Substitutions in a minibinder against a bacterial antitoxin

The target is a bacterial antitoxin, possibly a single domain of it: MSTMVTVHFPKTVYQRLQQQAKVLKKPVDDIVVQTVQRGLPLWLDIIPPDFERDLAQLDKLSAAQLRKIAGHKLAGIKQRKLDELLQKNSDGTLTSKEAVRLDAIHLEANLLMLKKAKALALLKDKGHKPPPSKRRG

The starting minibinder is: MSRRRRRRDEEQIALFLAIYRRLLRRLQIVMDDLDDDDDLDAIVALVQAILELIREYRRYRAGRQ

Here is the predicted structure of the unmutated complex.
């Protein structure tokens, strides 16, 4: 089942899409879909191939090591950049270069969160109490 | 390659990423407000679902390559 959505582009983004459509002799709708598809595979395709193995290695760690992983944080500089780029995305002022950077930082943050979540799951499985929530605490 | 098959592949890849992002957002919410064993059970389930999604996506991409 396909989903229909209405999307508003910044003028410069739409002009670039139209220029590509003209060069490739394709409808602009096809260029939009192709551009989104190329961006989408980059996120899942750049998840490190050994990421699942790295997560499996957590099974071998002690509770102390798992608690340390559960407390890991994205570097402060990267967190500030992520917040800045998310604000620009919300404001509609994000450039194409900034969108690629946002995706890369988002991927890094998501992989870290998955690692932390796995550590918490293993601590529960070993009968340990999870660390308090860092966000509220 | 037909236009219909290519469009269907494109839609399937977009679906994988939409589900991935949704599951990650839900996981973030639970981890930010982690309080009890039900939250831990949700984390276990979400981690398993995300890892399975990554495996399904990789199988899908390998079959399309």
């Amino acid at each position: 089942m396909s989903t229909m959505v209405t999307v508003h582009f910044p003028k410069t983004v739409y002009q670039r899409l139209q220029q590509q459509a003209k060069v490739l002799k394709k409808p602009v709708d096809d260029i939009v879909v192709q551009t989104v598809q190329r961006g989408l595979p980059l996120w899942l395709d750049i998840i490190p191939p050994d990421f699942e193995r790295d997560l499996a290695q957590l099974d071998k760690l002690s509770a102390a090591q798992l608690r340390k992983i559960a407390g890991h944080k994205l570097a402060g500089i990267k967190q500030r950049k992520l917040d800045e780029l998310l604000q620009k995305n919300s404001d509609g002022t994000l450039t194409s270069k900034e969108a690629v950077r946002l995706d890369a930082i988002h991927l890094e943050a998501n992989l870290l969160m998955l690692k932390k979540a796995k550590a918490l799951a293993l601590l529960k499985d070993k009968g340990h109490k999870p660390p308090p929530s860092k966000r509220r605490g | 390659m037909s236009r219909r098959r290519r469009r269907r592949d494109e839609e399937q890849i977009a679906l994988f990423l939409a589900i991935y992002r949704r599951l990650l957002r839900r996981l973030q919410i639970v981890m930010d407000d982690l309080d009890d064993d039900d939250d831990l059970d949700a984390i276990v389930a979400l981690v398993q679902a995300i890892l399975e999604l990554i495996r399904e996506y990789r199988r899908y991409r390998a079959g399309r390559q």

Every structure and binding outcome described here is a computational prediction, not a measurement.

Is the binder's p.Leu17Phe variant a stronger binder than the starting design, our baseline? No, it is predicted to bind about as well. In the binder's first helix, Leu17 rests against target Leu44, whereas Phe17 meets target Pro41 and Trp43. One hydrophobic contact seems to be traded for another, and the baseline stays.

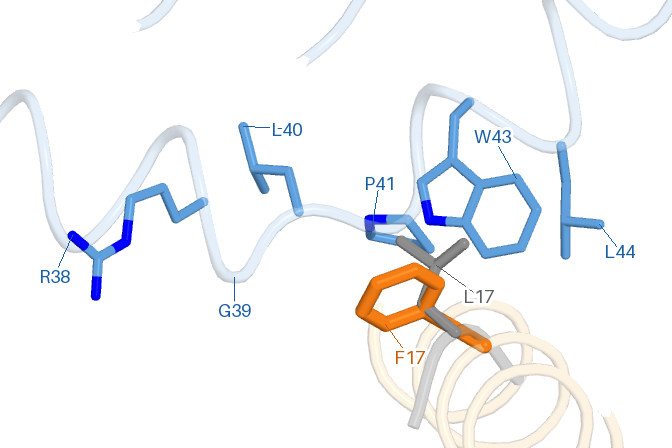
Binder p.Leu17Phe, with the old side chain gray, the new one orange, and target residues including Pro41, Trp43 and Leu44 blue. Only one of the repeated predictions is pictured each time, with dashes for its possible hydrogen bonds; a bond that most other predictions lack is treated as absent in the text.

What does p.Ala14Ser do to binding? It has essentially no predicted effect. Neither alanine nor serine at this first-helix position keeps a contact with the target, so the added hydroxyl has no evident partner there. Alanine stays.

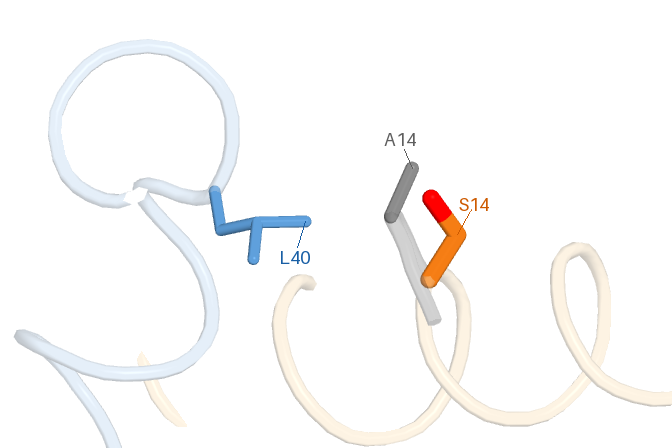
Binder p.Ala14Ser, shown with target Leu40.

Would p.Leu27Gln/p.Leu40Phe/p.Arg61Lys compromise the binder's hold on the target? Yes, the predicted hold is far weaker, and the set is dropped. In the baseline, first-helix Leu27 lies against target Met113 and Ala117. On the binder's second helix, Leu40 touches target Lys124 and Pro130, and Arg61 forms a salt bridge with target Asp45. The variant cannot be placed reliably. Polar glutamine on a hydrophobic patch is a plausible cause, but this trial cannot separate the substitutions.

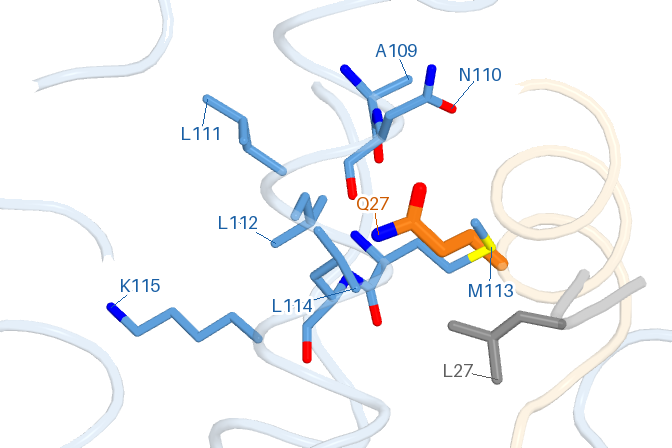
Binder p.Leu27Gln, overlaid on the baseline pose near target Met113 and Leu114.

Were the binder to carry p.Glu11Met, how would it fare? It is predicted to be on par with the baseline, which stays. This first-helix position makes no lasting target contact with either side chain, which may explain why losing the charge matters little.

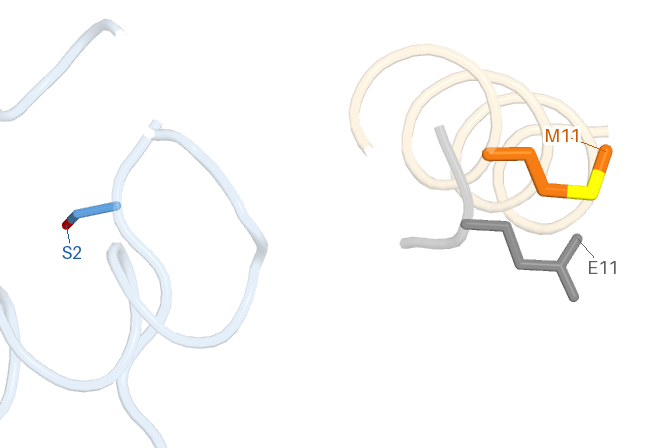
Binder p.Glu11Met, shown with target Ser2.

Is p.Leu51Asn likely to make the binder stickier? No, it is predicted to be less sticky and is not kept. Leu51, in the binder's second helix, sits against target Leu55, and with asparagine the model finds no dependable arrangement. A small polar amide is probably a poor replacement in a contact between two leucines.

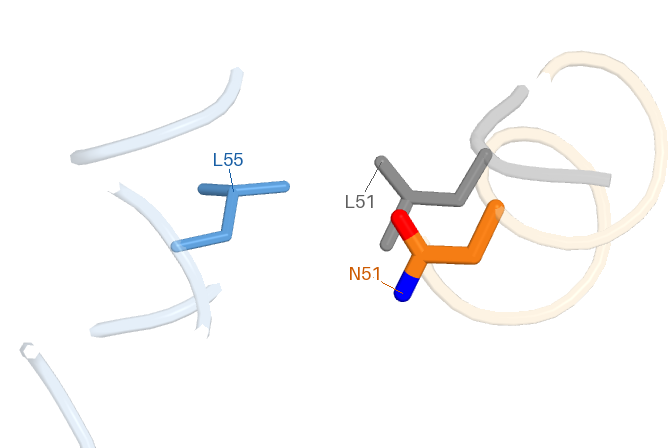
Binder p.Leu51Asn, shown with target Leu55.

Does the p.Leu24Phe variant bind more strongly? Yes, it is predicted to, and it becomes the baseline. Both side chains reach from the binder's first helix to target Asn110, Met113 and Leu114. The new contacts appear elsewhere: binder Tyr20 hydrogen-bonds to target Asn110, binder Leu27 reaches target Leu114, and the backbone of binder Leu34 bonds to target Ser133. The larger ring may fill this site more fully and settle its neighbours.

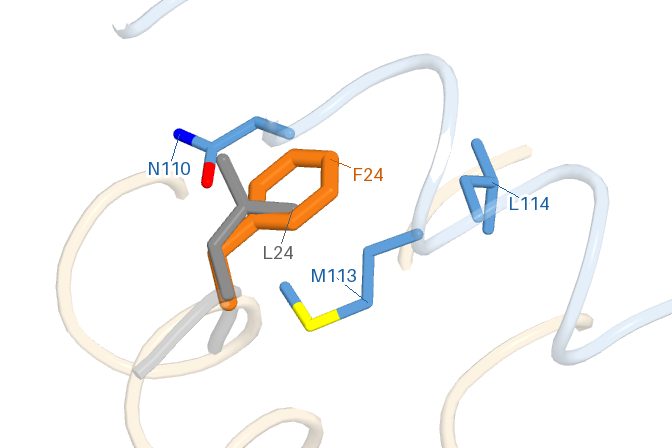
Binder p.Leu24Phe beside target Asn110, Met113 and Leu114.

What does p.Phe24Ile do to binding? It impairs predicted binding, so Phe24 stays. Isoleucine touches the same target residues, and binder Met31 gains target Leu120. However, binder Tyr20 loses its bond to target Asn110, and binder Val47 leaves target Leu114. A smaller side chain that branches near the backbone may support the surrounding contacts less well.

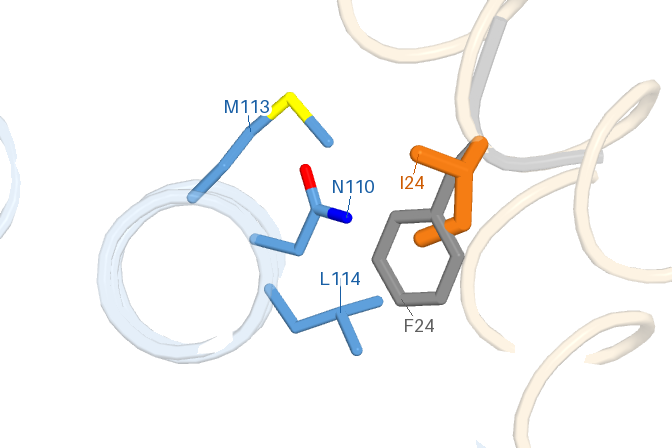
Binder p.Phe24Ile beside target Asn110, Met113 and Leu114.

Would p.Leu51Asn compromise the hold now that the binder carries Phe24? Yes, the modelled hold weakens, and leucine stays. This time the variant can be placed, and Asn51 only grazes target Glu52, Leu55 and Leu114, where leucine sat firmly against Leu55. The backbone bond to target Ser133 also moves from binder Leu34 to Asp32. Both asparagine trials suggest that position 51 needs a hydrophobic side chain.

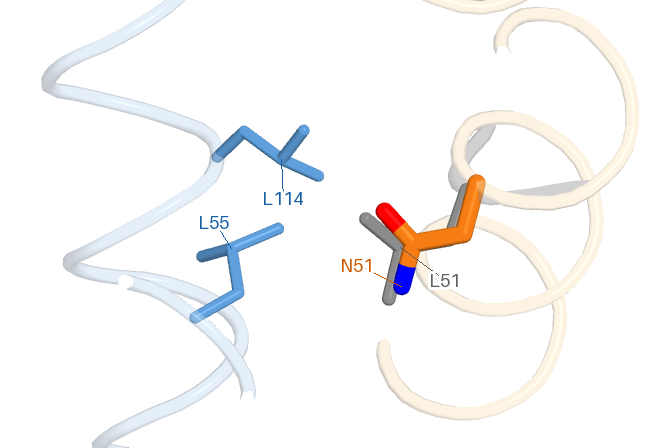
Binder p.Leu51Asn, shown with target Leu55 and Leu114.

How would a binder carrying p.Ile19Glu/p.Tyr20Phe/p.Phe24Leu fare? It is predicted to do worse than the baseline and is set aside. Binder position 19 stays off the interface. Binder Phe20 keeps target Leu44 but lacks tyrosine's contact with Trp43 and hydrogen bond to Asn110, while binder Leu24 exchanges target Asn110 for Trp43. Binder Met31 gains target Leu120, but binder Leu27 and Val47 leave target Leu114, and the bond to target Ser133 goes. Losing both the hydroxyl at 20 and the ring at 24 may loosen this region, though neither is isolated here.

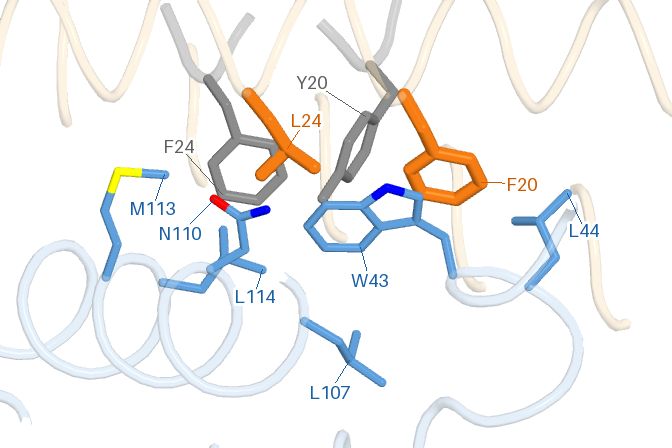
Binder p.Tyr20Phe/p.Phe24Leu near target Trp43, Leu44, Asn110, Met113 and Leu114.

Is p.Phe24Val/p.Gln28His/p.Arg55Ser likely to make the binder stickier? No, it is computed to be less sticky, and the baseline stands. Binder Val24 touches target Asn110 and Met113 but no longer reaches Leu114. Binder His28 retains glutamine's contact with target Met113, and second-helix Ser55 gives up arginine's faint contact with target Glu52. Valine's short reach would fit the isoleucine result, although the other substitutions could contribute.

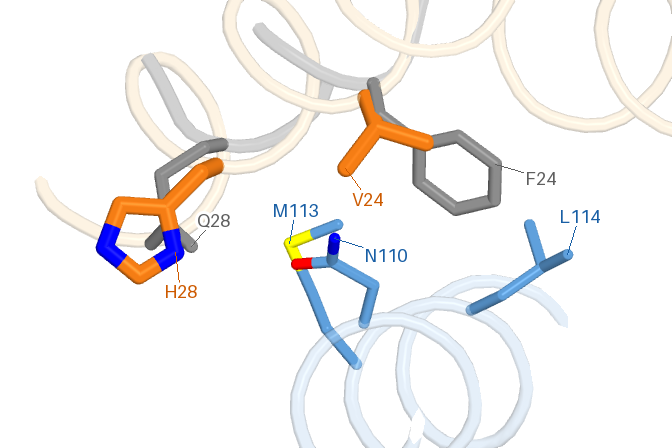
Binder p.Phe24Val/p.Gln28His beside target Asn110, Met113 and Leu114.

Is the p.Asp33Asn/p.Asp41Arg/p.Tyr57Phe variant a stronger binder? No, its predicted binding is about the same, and it is not adopted. Binder positions 33 and 34 lose their contacts with target Ser133. In the binder's second helix, Arg41 forfeits the salt bridge to target Lys124, and Phe57 keeps target Leu44 but loses both packing and a hydrogen bond with Asp45. The contacts do not explain why these losses cost so little.

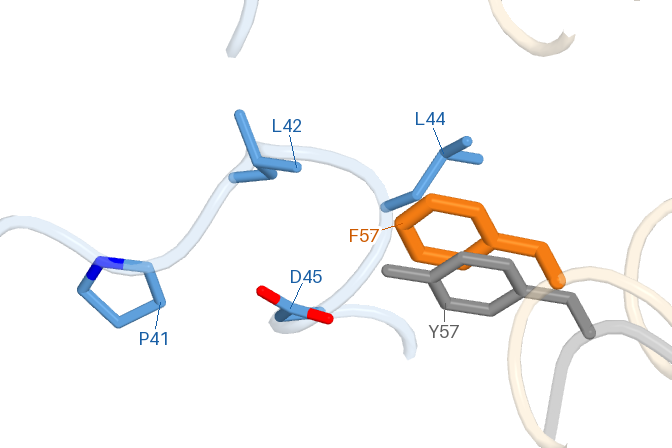
Binder p.Tyr57Phe near target Leu44 and Asp45.

How does p.Ile13Glu/p.Tyr20Leu/p.Leu40Asp affect binding? It greatly impairs predicted binding and is discarded. Binder position 13 shifts from target Pro41 to Leu42. Binder Leu20 still meets target Trp43 and Leu44 but cannot bond to Asn110, and binder Asp40 gains a salt bridge to target Lys124 while losing Pro130. Binder Tyr57 also parts from target Asp45, and the bond to target Ser133 disappears. The new charge pair apparently cannot offset such widespread losses, for which no single substitution can be blamed.

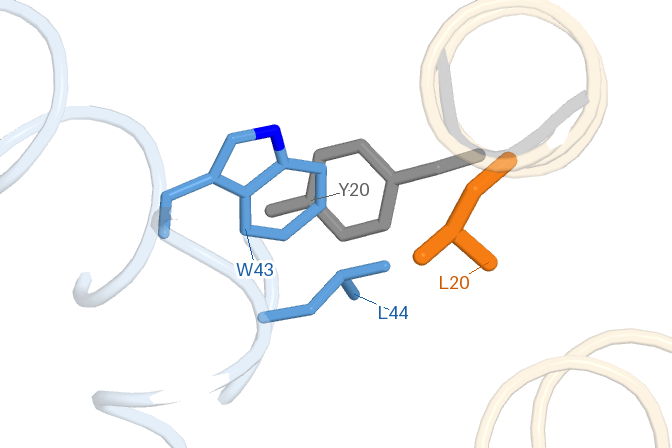
Binder p.Tyr20Leu beside target Trp43 and Leu44, with the earlier binder overlaid on the variant's pose.

Would p.Leu17Glu/p.Phe24Leu/p.Leu51Ile compromise the binder's hold? No, the hold is predicted to tighten, and all three enter the baseline. Binder Leu17 only brushed target Leu40 and Leu44, whereas Glu17 lies along target Leu42 and Trp43 and hydrogen-bonds to the backbone of Trp43 and Leu44. These residues begin a target helix, where exposed backbone NH groups generally suit a carboxylate. Binder Leu24 adds target Trp43 to the partners phenylalanine had, and binder Ile51 keeps target Leu55.

Elsewhere, binder Tyr20, Ile54 and Arg58 gain contacts with target Ile47, Glu52 and Pro49, respectively. Binder Tyr20 loses its bond to target Asn110, and binder Leu27 and Val47 leave target Leu114. Glu17 is an attractive explanation for the gain, but it is not tested alone.

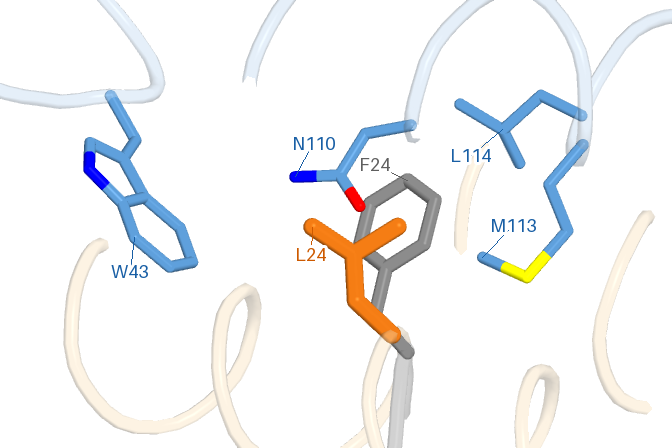
Binder p.Phe24Leu among target Trp43, Asn110, Met113 and Leu114.

Were the binder to carry p.Leu27Glu/p.Ile54Gln/p.Arg55Leu, how would it fare? It is predicted to do far worse, so the baseline stays. There, binder Leu27 covers target Met113 and Ala117, second-helix Ile54 touches target Ile47 and Glu52, and binder Arg55 forms a salt bridge with that glutamate. No trustworthy complex emerges for the variant. Making two hydrophobic contact residues polar while removing a charge pair could account for this, in unknown shares.

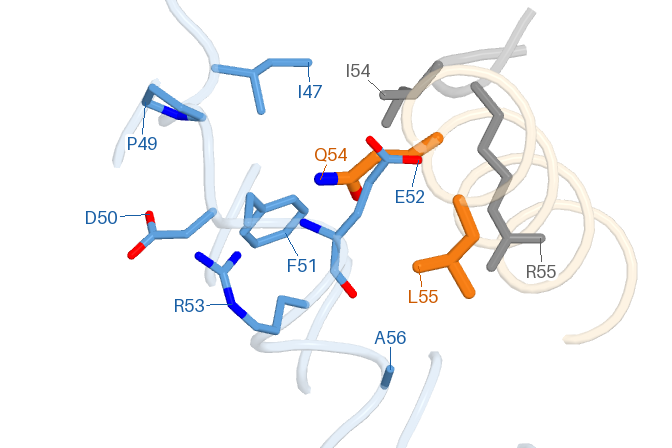
Binder p.Ile54Gln/p.Arg55Leu, overlaid on the baseline pose near target Ile47 and Glu52.

Is p.Arg21Phe/p.Arg58Asp/p.Arg61Lys likely to make the binder stickier? No, it is predicted to be far less sticky and is dropped. In the baseline, first-helix Arg21 leans on target Trp43. Binder Arg58 bonds to the backbone of target Ile47, Pro48 and Pro49 and pairs with Glu52, while binder Arg61 pairs with target Asp45. The variant's placement is uncertain. Aspartate at 58 is a reasonable suspect, since it cannot donate those hydrogen bonds and would face a like charge.

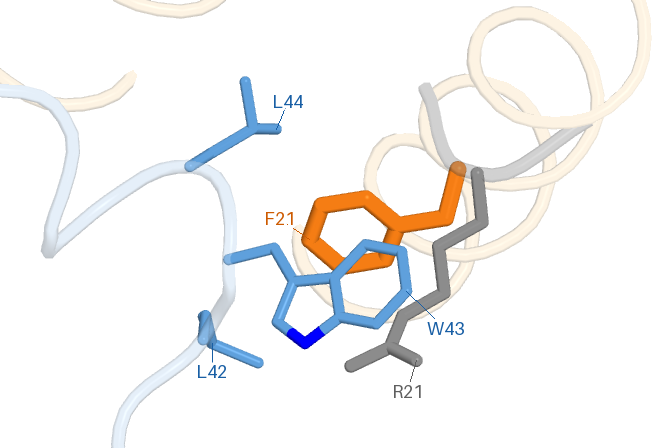
Binder p.Arg21Phe, overlaid on the baseline pose near target Leu42, Trp43 and Leu44.

Does p.Arg21Phe alone give a stronger binder? No, predicted binding is weaker, and arginine stays. Phenylalanine still touches target Trp43, but binder Tyr20 no longer does, and binder Glu17 loses target Leu42 and its bond to the backbone of Leu44. The rigid ring may crowd its neighbours. The loss is smaller than in the preceding trial, suggesting that the substitutions at 58, 61 or both added harm there.

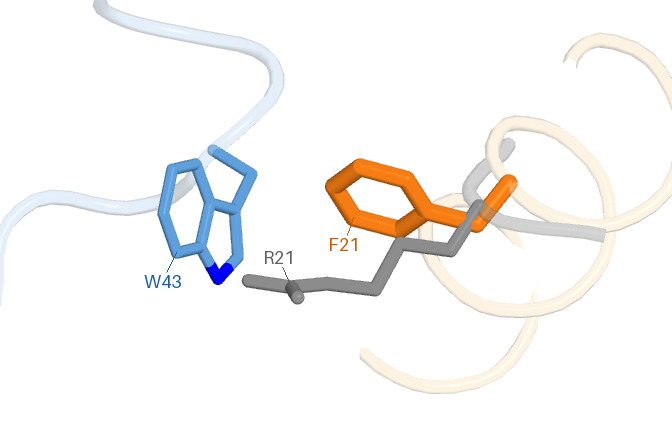
Binder p.Arg21Phe beside target Trp43.

What does p.Tyr20Phe do to binding on its own? It improves predicted binding and joins the baseline. The ring keeps target Trp43, Leu44 and Ile47. Target Leu114 passes from binder Leu24 to Leu27, binder Ile54 leaves target Glu52, and binder Arg58 loses its bond to target Ile47, so the contacts do not clearly explain the gain. Unlike when this substitution was tried earlier, the tyrosine has already lost its bond to target Asn110. Removing an unpartnered hydroxyl from hydrophobic surroundings may therefore help.

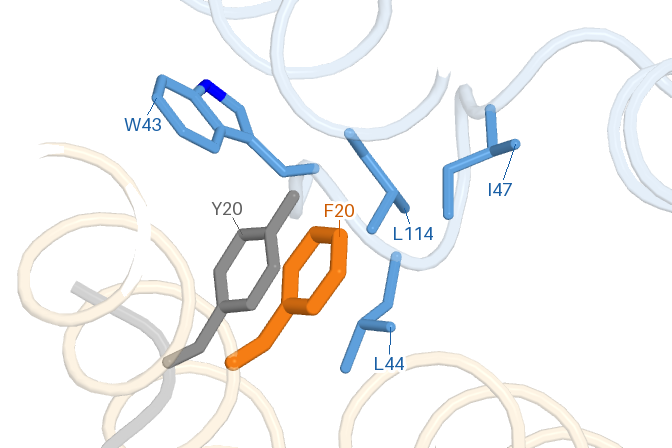
Binder p.Tyr20Phe among target Trp43, Leu44, Ile47 and Leu114.

Would p.Glu17Lys/p.Asp41Ala/p.Arg55Lys compromise the binder's hold? Yes, the computed hold is far weaker, and the set is rejected. Binder Lys17 touches only target Pro41, losing glutamate's backbone bonds. Binder Ala41 loses the salt bridge to target Lys124, and position 55 has no stable contact either way. New contacts from binder Ile54 and Arg58, and relief of a like-charge approach between binder Arg7 and target Lys26, do not compensate. Because losing the Lys124 bridge was tolerated earlier, the charge reversal at 17 is the likeliest cause, though it is not isolated.

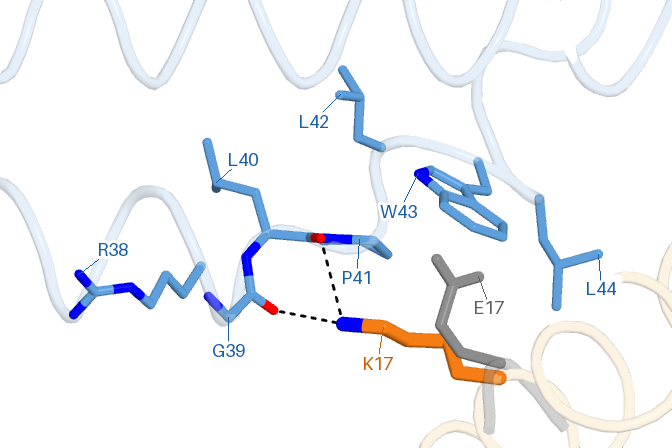
Binder p.Glu17Lys near target Pro41, Leu42, Trp43 and Leu44.

The best design carries p.Leu17Glu/p.Tyr20Phe/p.Leu51Ile, with position 24 back at leucine. Its interface is confidently modelled, and it is predicted to bind far better than the start. Its sequence is: MSRRRRRRDEEQIALFEAIFRRLLRRLQIVMDDLDDDDDLDAIVALVQAIIELIREYRRYRAGRQ

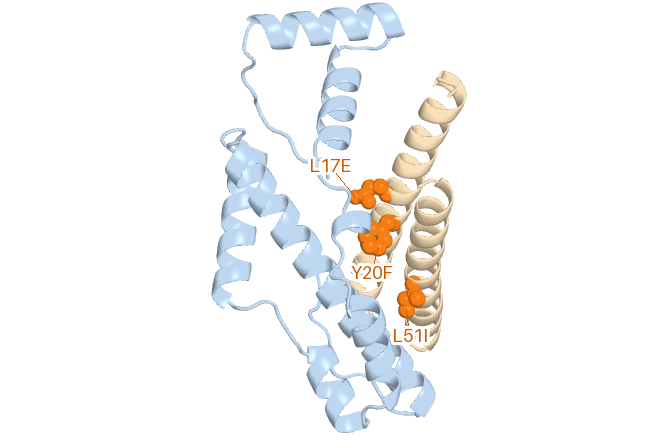
The whole final complex, with the target pale blue, the binder pale orange and the side chains that differ from the start as orange spheres.

The predictions favor a binder that lays hydrophobic side chains along the target helix bearing Met113, Leu114 and Ala117, using binder positions 24, 27, 31, 43, 47 and 50. At 24, phenylalanine is preferred in the starting background and leucine serves in the best design, while variants with isoleucine or valine fare worse. Around target Trp43 and Leu44, the favored binder residues are a glutamate at 17 that accepts backbone hydrogen bonds, arginine at 21, and an aromatic ring at 20, preferably phenylalanine when a hydroxyl would have no target partner.

On the binder's second helix, the predictions favor leucine or isoleucine at 51 against target Leu55. Combined substitutions suggest, less firmly, keeping binder positions 40 and 54 hydrophobic and retaining arginines at 58 and 61 opposite target Glu52 and Asp45. Binder positions 11 and 14 tolerate the substitutions tried, and the polar bonds from 41 and 57 appear dispensable. The things to avoid are polar side chains at the hydrophobic contacts, a positive charge at 17 and a negative charge at 58.